Substitutions in an antibody Fv against the protein component of ribonuclease P

The starting design was an antibody Fv modelled against the ribonuclease P protein component from Gammaproteobacteria. Its heavy chain made most of the contact, lying across the target's beta strands and a neighbouring helix, while its light chain held on more sparsely. Every structure and binding effect described here was computed, and none was measured.

Target sequence: MLGFTKRSRLLNACDYQAVFAGPTARASHPNILLLARSNDLGCPRLGLVIAKKNVRQACQRNRIKRVIRESFRHQQDYIGSIDVIVLARRNLDQLSNPELFQLLSKQWRRLHKSQNKHDKADRISAQS

Starting design: VH: QVQLVQSGAEVKKPGSSVKVSCKASGGSFSDNIISWVRQAPGQGLEWMGGIIPILRIANYAQKFQGRVTITADESTSTAYMELSSLRSEDTAVYYCARDDTYGDSPNALEVWGQGTMVTVSS VL: QSVLTQPPSVSGAPGQRVTISCTGGNSNIGAGYDVHWYQQLPGAAPKLLIYGNNKRPSGVPDRFSGSQSGTSASLAITGLQADDEADYYCQSADKKTASLFFGGGTQLTVL

Backbone model:
């Protein structure tokens, strides 16, 4: 609960639109998509798109949101200075919490690699 | 495999509007950005704008801001581009295009529609 | 004037190597946006040829290659064939305008 403040969240439609208008990094998987854009804030921010068409049960949407936020919180220094949108795809809710954490850890590494042509100083690469 | 099929050719008068459709089949629709790109006869490619259907968030090239509207209908997997206040210089082939669902490089346009010729003449 | 500058034309004989440049700036290629390349044969829709600066989609032969350095990118075609005669476009994104941009295009002639 603590460690995911308003400063770490994409708050409005403009924040989301900026990422979609010009993403600098992408990590794609059959069950989840990460799309990101560099920011100048010195810290990452997170937005979520967990649509009902992809995750039908409200309790599953809430579980997935909590796991993504927790994974993001643990990886903040590694993720670096980017705004990230995490989009659920079909069957994401079939993964257990340990499987979700493992998948997200792999996606943070892929996203960092996709972004890494910018800034080596942001790499806390080995912790994942 | 993903295919994009566009609506047929149109002939329009100056000052009118045109709406071109782009129906996707195979693969995901809602979380892939659909772009619209035009090409005037003998000219290069020009990006007009794009949309991400799941959020209905569209982005437009500055040149077309105010004249173009891009929308998407998730229930039919169809994107639309409407260009208003047509002029003769809007005569072009209009393409829809999108990235690959699983690629890790953003902004690449892997799948293209067949193109829609729009002719604007007095 | 395109944000991304390409030579209007290049030519080469069969079997030779040609390169096509794509020059951008600090708000696009220099800001870390990938460069993508498209081939457009006469009368056809564009086809993705190179993505992510240097990666080939399935079905694109390895005689097509891409590179990126600083604010510029380059497409190289080796073992030039008659069927390579086409228009070639680079494409990237621009941070200042939040837009995608194509280069002006390069007409490749095989002699």
């Amino acid at each position: 609960m603590l460690g995911f403040t308003k400063r770490s969240r994409l708050l409005n439609a403009c924040d989301y639109q900026a990422v979609f208008a010009g993403p600098t990094a992408r990590a794609s998987h059959p069950n989840i998509l990460l799309l990101a854009r560099s920011n100048d804030l010195g810290c990452p921010r997170l937005g979520l798109v967990i649509a009902k068409k992809n995750v039908r049960q409200a309790c599953q949407r809430n579980r997935i949101k909590r796991v993504i936020r927790e994974s993001f919180r643990h990886q903040q220094d590694y993720i670096g200075s980017i705004d990230v949108i995490v989009l659920a795809r079909r069957n994401l809710d079939q993964l257990s919490n340990p499987e979700l954490f493992q998948l997200l850890s792999k996606q943070w590494r892929r996203l960092h690699k996709s972004q890494n042509k910018h800034d080596k100083a942001d790499r806390i690469s080995a912790q994942s | 495999q993903v295919q994009l099929v566009q609506s047929g050719a149109e002939v329009k008068k100056p000052g009118s509007s045109v709406k071109v459709s782009c129906k996707a089949s195979g693969g995901s629709f809602s979380d892939n950005i659909i772009s619209w790109v035009r090409q005037a006869p003998g000219q290069g490619l020009e990006w007009m704008g794009g949309i991400i259907p799941i959020l209905r968030i569209a982005n437009y090239a500055q040149k077309f801001q105010g004249r173009v509207t891009i929308t998407a209908d998730e229930s039919t997997s169809t994107a639309y581009m409407e260009l208003s206040s047509l002029r003769s210089e809007d005569t072009a082939v209009y393409y829809c295009a999108r990235d690959d669902t699983y690629g890790d490089s953003p902004n690449a346009l892997e799948v293209w529609g067949q193109g829609t010729m729009v002719t604007v003449s007095s | 004037q395109s944000v991304l500058t390409q030579p209007p034309s290049v030519s080469g004989a069969p079997g030779q190597r040609v390169t096509i440049s794509c020059t951008g700036g600090n708000s696009n290629i220099g800001a870390g946006y990938d460069v993508h390349w498209y081939q457009q044969l006469p009368g056809a829709a564009p086809k993705l040829l190179i993505y992510g600066n240097n990666k080939r989609p399935s079905g694109v032969p390895d005689r097509f290659s891409g590179s990126q350095s600083g604010t510029s990118a380059s497409l190289a075609i080796t073992g030039l064939q008659a069927d390579d005669e086409a228009d070639y476009y680079c494409q990237s994104a621009d941070k200042k305008t939040a837009s995608l941009f194509f280069g002006g295009g390069t007409q490749l002639t095989v002699l």

Residues are numbered sequentially along each chain, not by an antibody scheme, and binder residues are labelled heavy or light. In CDR-H2, heavy I52, I54 and L55 covered a hydrophobic patch made of target F20, V49 and A51. CDR-H3 ran along target P23 to P30, hydrogen bonding through its backbone. Around this core, heavy D31, E74, D99 and D104 formed salt bridges with target R89, K53, R26 and R110, respectively. Each mutant was compared with the baseline, the best design up to that point.

The first mutant combined heavy A58L in CDR-H2 with light K95W in CDR-L3. The alanine's backbone had hydrogen bonded to target Q17, while the lysine had paired with target D40 and bonded through its backbone to target R37. The prediction was a far looser binder than the baseline. It could not be placed reliably on the target. Added bulk or the missing charge may have been responsible, but neither substitution was tested alone, and both were dropped.

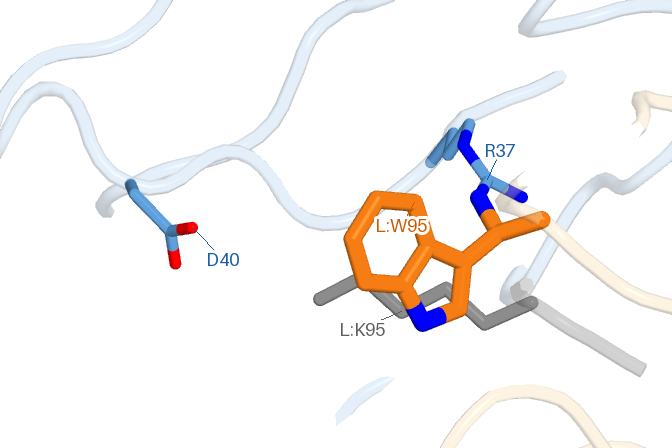
Light K95W is shown with target R37 and D40, with the old side chain in gray, the new one in orange and target residues in blue. These views use one predicted model apiece and draw its polar contacts as dashes; the discussion ignores those that don't recur across predictions.

Next came heavy S30K in CDR-H1 with heavy L55V. The serine had hydrogen bonded to target K53, and the leucine had rested against target F20 and V49. Set against the baseline, this mutant was predicted to bind far more weakly, and it was discarded. No dependable pose emerged. Plausibly the new lysine repelled target K53, or valine was too short for the hydrophobic patch.

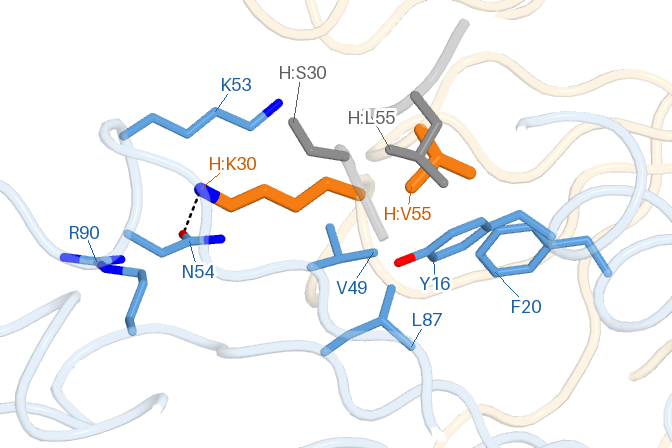
Heavy L55V and S30K are shown with target residues including F20, V49 and K53.

Light G32Q in CDR-L1 was then paired with light A93H in CDR-L3. The glycine had only grazed target H118, and the alanine had had no lasting contact. Carrying both, the binder was expected to attach more firmly, and it became the baseline. The glutamine hydrogen bonded to target Q115, while the histidine bonded to the backbone of target A21 and lay against G22. The pose moved, costing the links from heavy D100 to target R26, heavy D104 to target R110 and light K95 to target R37. The new light-chain contacts presumably outweighed those losses.

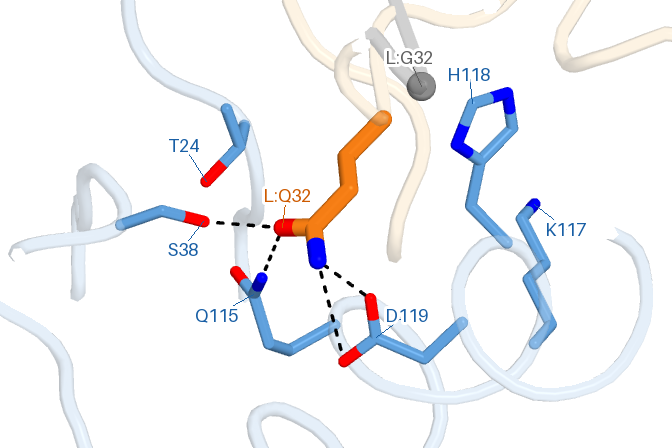
Light G32Q is shown with target residues including Q115, K117 and H118.

Heavy D100E lengthened an acidic CDR-H3 residue that now had no consistent partner. Following this substitution, the modelled complex showed essentially unchanged binding, so the aspartate stayed. The glutamate hydrogen bonded to target R26 through its backbone, which suggests that the longer side chain itself added little.

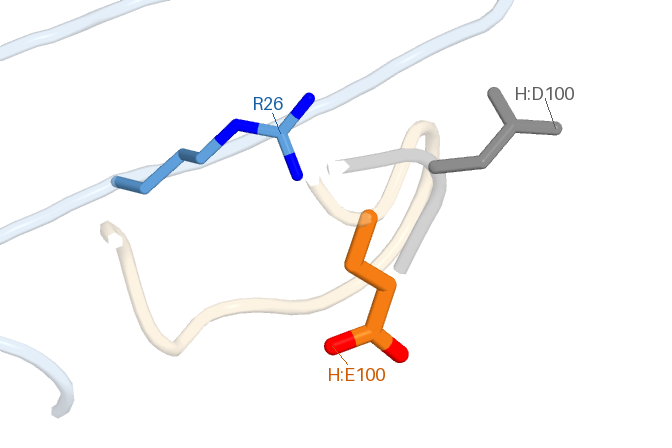
Heavy D100E is shown with target R26.

Light A31L enlarged a CDR-L1 residue that also lacked a regular contact. The computed result was a binder far looser than the baseline, and the alanine was retained. The leucine found no stable partner either, but the pose shifted. The contacts do not explain so large a loss.

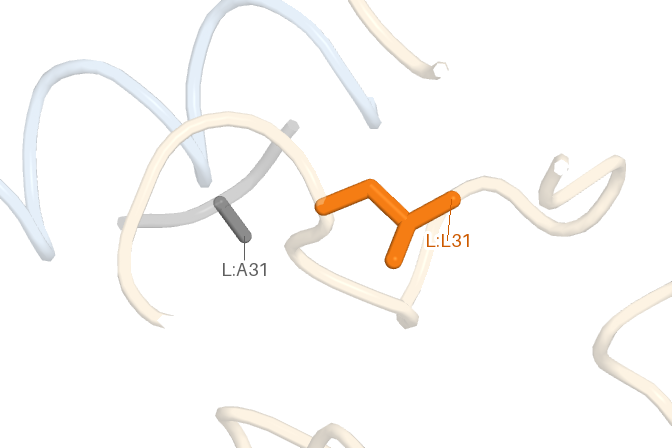
Light A31L is shown with the old binder laid onto the new pose and no target residue near enough to draw.

Heavy L55I replaced the leucine lying on target F20 and V49 with its isomer. Compared with the baseline, the mutant was predicted to bind more weakly and was set aside. Isoleucine kept the contact with target F20 but lost V49. Like the valine tried earlier, it branches close to the backbone, so this site may need leucine's shape as well as its hydrophobicity.

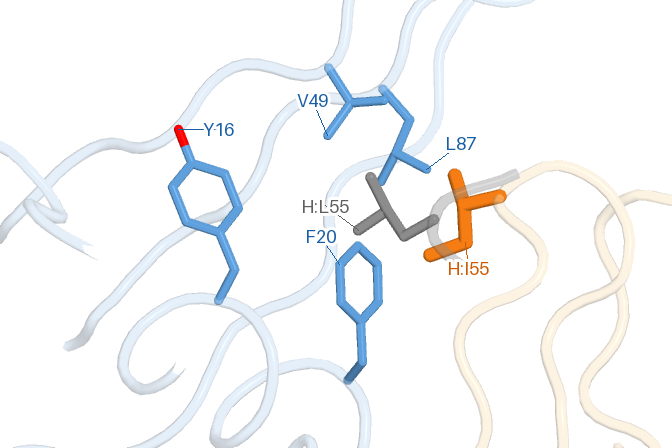
Heavy L55I is shown with target Y16, F20, V49 and L87.

The next mutant joined light Y33E in CDR-L1 to light G52K in CDR-L2. The tyrosine had leaned on target G22 and T24 and hydrogen bonded to the G22 backbone, while the glycine had made no sustained contact. With these substitutions, the binder was expected to attach far less firmly, and neither was kept. There was no trustworthy pose to inspect. Losing the aromatic ring, or adding a lysine near a basic target, could have contributed.

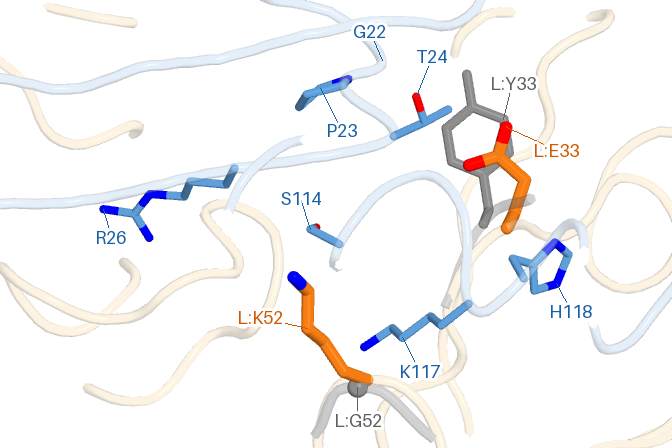
Light Y33E and G52K are laid onto the earlier design's pose, with target residues including G22, T24 and K117.

Heavy I54Y and D100Y introduced tyrosines into CDR-H2 and CDR-H3. The isoleucine had touched target A51, and the aspartate still lacked a regular partner. After these substitutions, the complex showed impaired binding in the model, and the baseline stood. Yet heavy Y54 contacted target A51, K53, N54 and L87, with hydrogen bonds to K53, N54 and the A88 backbone. Heavy Y100 bonded through its backbone to target R26, and heavy I57 reached target F20. The pose also shifted, so accommodating the rings may have cost more than the added contacts repaid.

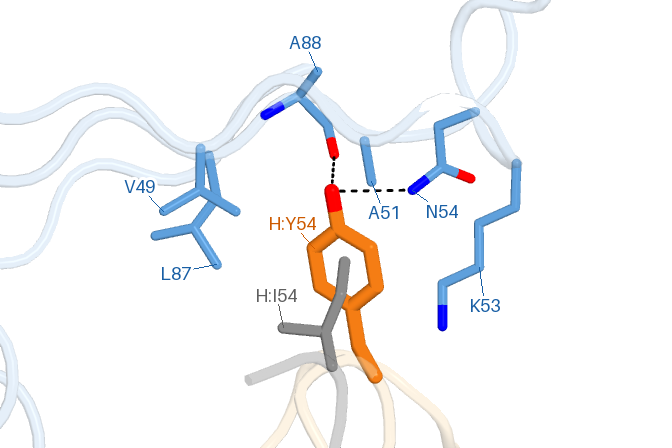
Heavy I54Y is shown with target residues including A51, K53, N54 and L87.

Within CDR-H3, heavy Y102E was combined with heavy S105W. In the baseline, the tyrosine had rested on target H29, and the serine had had no persistent contact. The prediction was a far looser binder, and the pair was dropped. Its placement was too uncertain to read contacts from. Trading a ring for a charge, or crowding the loop with tryptophan, may have disturbed the fit along the target's strand.

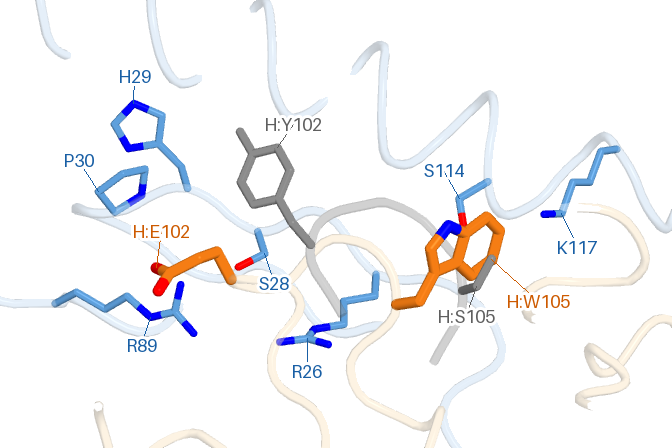
Heavy Y102E and S105W are laid onto the earlier design's pose, with target residues including R26, H29 and P30.

Light A98E placed an acid in CDR-L3, where alanine had merely brushed target A21. Against the baseline, this mutant was predicted to bind more tightly, and it was carried forward. The glutamate formed a salt bridge with target R37, the likely source of the gain. Elsewhere, heavy D31 met target L33, and heavy N32 hydrogen bonded to target R26.

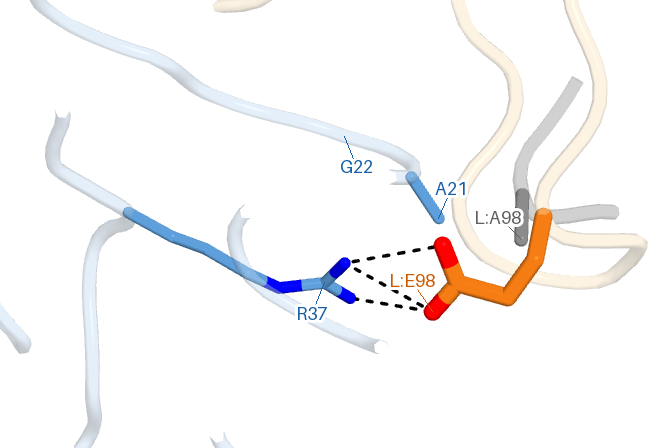
Light A98E is shown with target A21, G22 and R37.

Heavy N32D and I57S then changed that CDR-H1 asparagine and the CDR-H2 isoleucine lying against target Q17 and F20. Carrying this pair, the binder was expected to attach less firmly, so the baseline was unchanged. The aspartate did not hold target R26 despite its opposite charge, and the serine only skimmed target Q17. Either loss could explain the result, which came even though heavy N107 gained a hydrogen bond to the backbone of target P23.

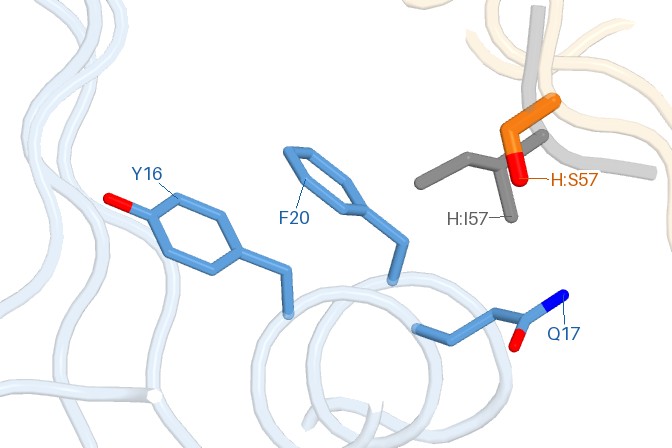
Heavy I57S is shown with target Y16, Q17 and F20.

Heavy I57L changed the same isoleucine, alongside heavy G103S in CDR-H3, where the glycine's backbone had bonded to target R26. Following these substitutions, the modelled complex showed improved binding, and the mutant became the baseline. Leucine preserved the contacts with target Q17 and F20, and the serine's backbone bonded to both target R26 and S28. Heavy N59 settled against target A21, and heavy T101 against target R26 and L33. The recent gains at heavy D31 and N32 disappeared, as did a backbone bond from heavy D104 to target S114. Better seating of the loops is a plausible reason, though neither substitution can be credited alone.

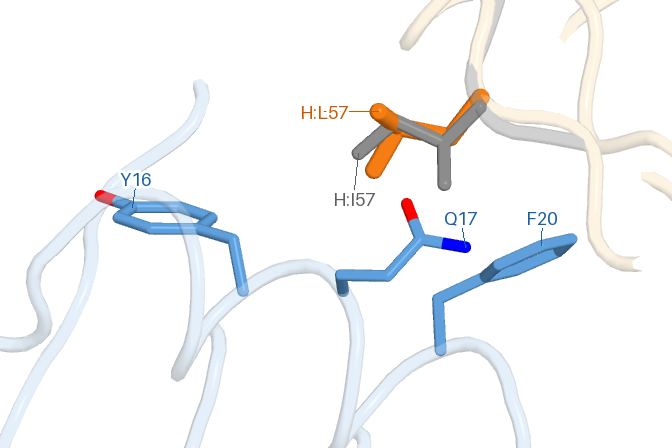
Heavy I57L is shown with target Y16, Q17 and F20.

Heavy P106L and N107H altered neighbours in CDR-H3. The proline had lain over target P23, A25 and R26, and the asparagine had bonded to the P23 backbone. The computed result was a binder tighter than the baseline, and both were kept. Leucine covered the proline's partners plus target T24, while histidine rested against P23. Heavy L55, L57 and N59 gained contact with target L87, Y16 and F20, respectively, although light Y33 lost contacts at target G22 and P23. Broader nonpolar packing probably favoured the pair.

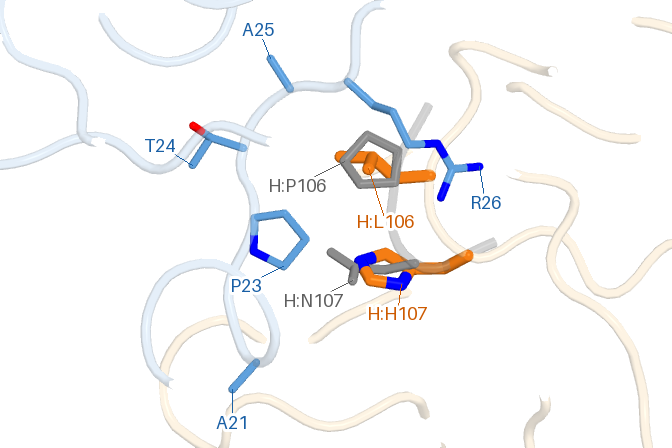
Heavy P106L and N107H are shown with target A21, P23, T24, A25 and R26.

Heavy Y102L replaced the ring that now sat against target P30 and R89. This mutant and the baseline were predicted to bind about equally, and the tyrosine stayed. Leucine made only glancing contact with target S28, H29, P30 and R89, suggesting that the ring's packing was not essential in this design.

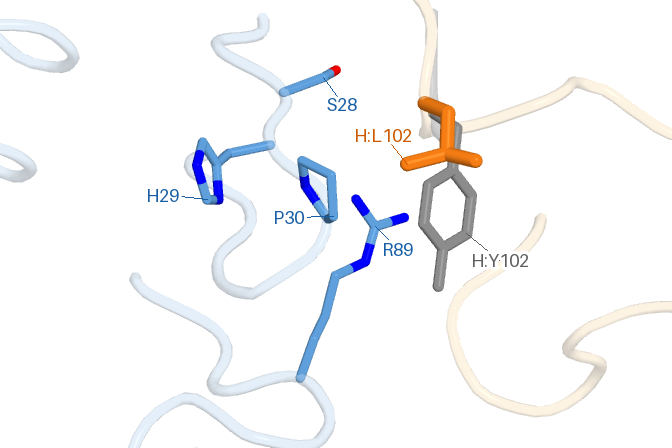
Heavy Y102L is shown with target S28, H29, P30 and R89.

The best design overall carried heavy I57L, G103S, P106L and N107H with light G32Q, A93H and A98E. It was predicted to bind far better than the starting design, with a confidently modelled interface.

Final design: VH: QVQLVQSGAEVKKPGSSVKVSCKASGGSFSDNIISWVRQAPGQGLEWMGGIIPILRLANYAQKFQGRVTITADESTSTAYMELSSLRSEDTAVYYCARDDTYSDSLHALEVWGQGTMVTVSS VL: QSVLTQPPSVSGAPGQRVTISCTGGNSNIGAQYDVHWYQQLPGAAPKLLIYGNNKRPSGVPDRFSGSQSGTSASLAITGLQADDEADYYCQSHDKKTESLFFGGGTQLTVL

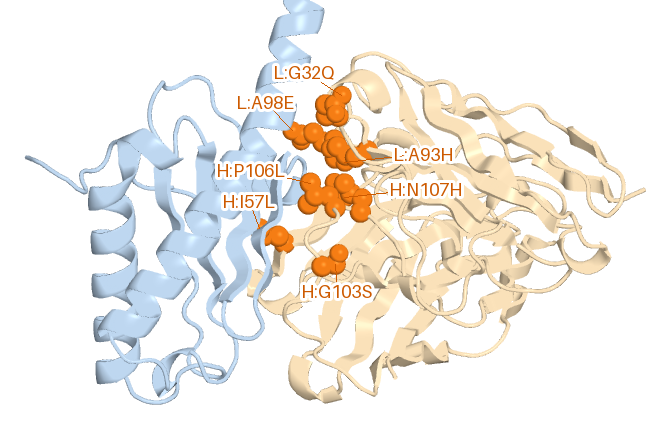
The whole final complex is shown with the target in pale blue, the binder in pale orange and side chains that differ from the start as orange spheres.

For this target, the predictions favour aliphatic side chains at heavy 52, 54, 55 and 57 over the patch around target F20, V49 and L87, particularly leucine at heavy 55. They favour a CDR-H3 whose backbone bonds to target R26 and S28, with heavy L106 and H107 together covering target P23 to R26. Around that core, they favour acids that can reach basic partners: heavy D31, E74, D99 and D104, light D34 at target K117, and light E98 at target R37. Glutamine at light 32 and histidine at light 93 helped as a pair, although their initial contacts did not persist. The predictions argue against beta branching at heavy 55 and bulk at light 31. More tentatively, because these came in pairs, they discourage a small polar residue at heavy 57, new lysines near this basic surface, and large rings at heavy 54, heavy 100, heavy 105 or light 95.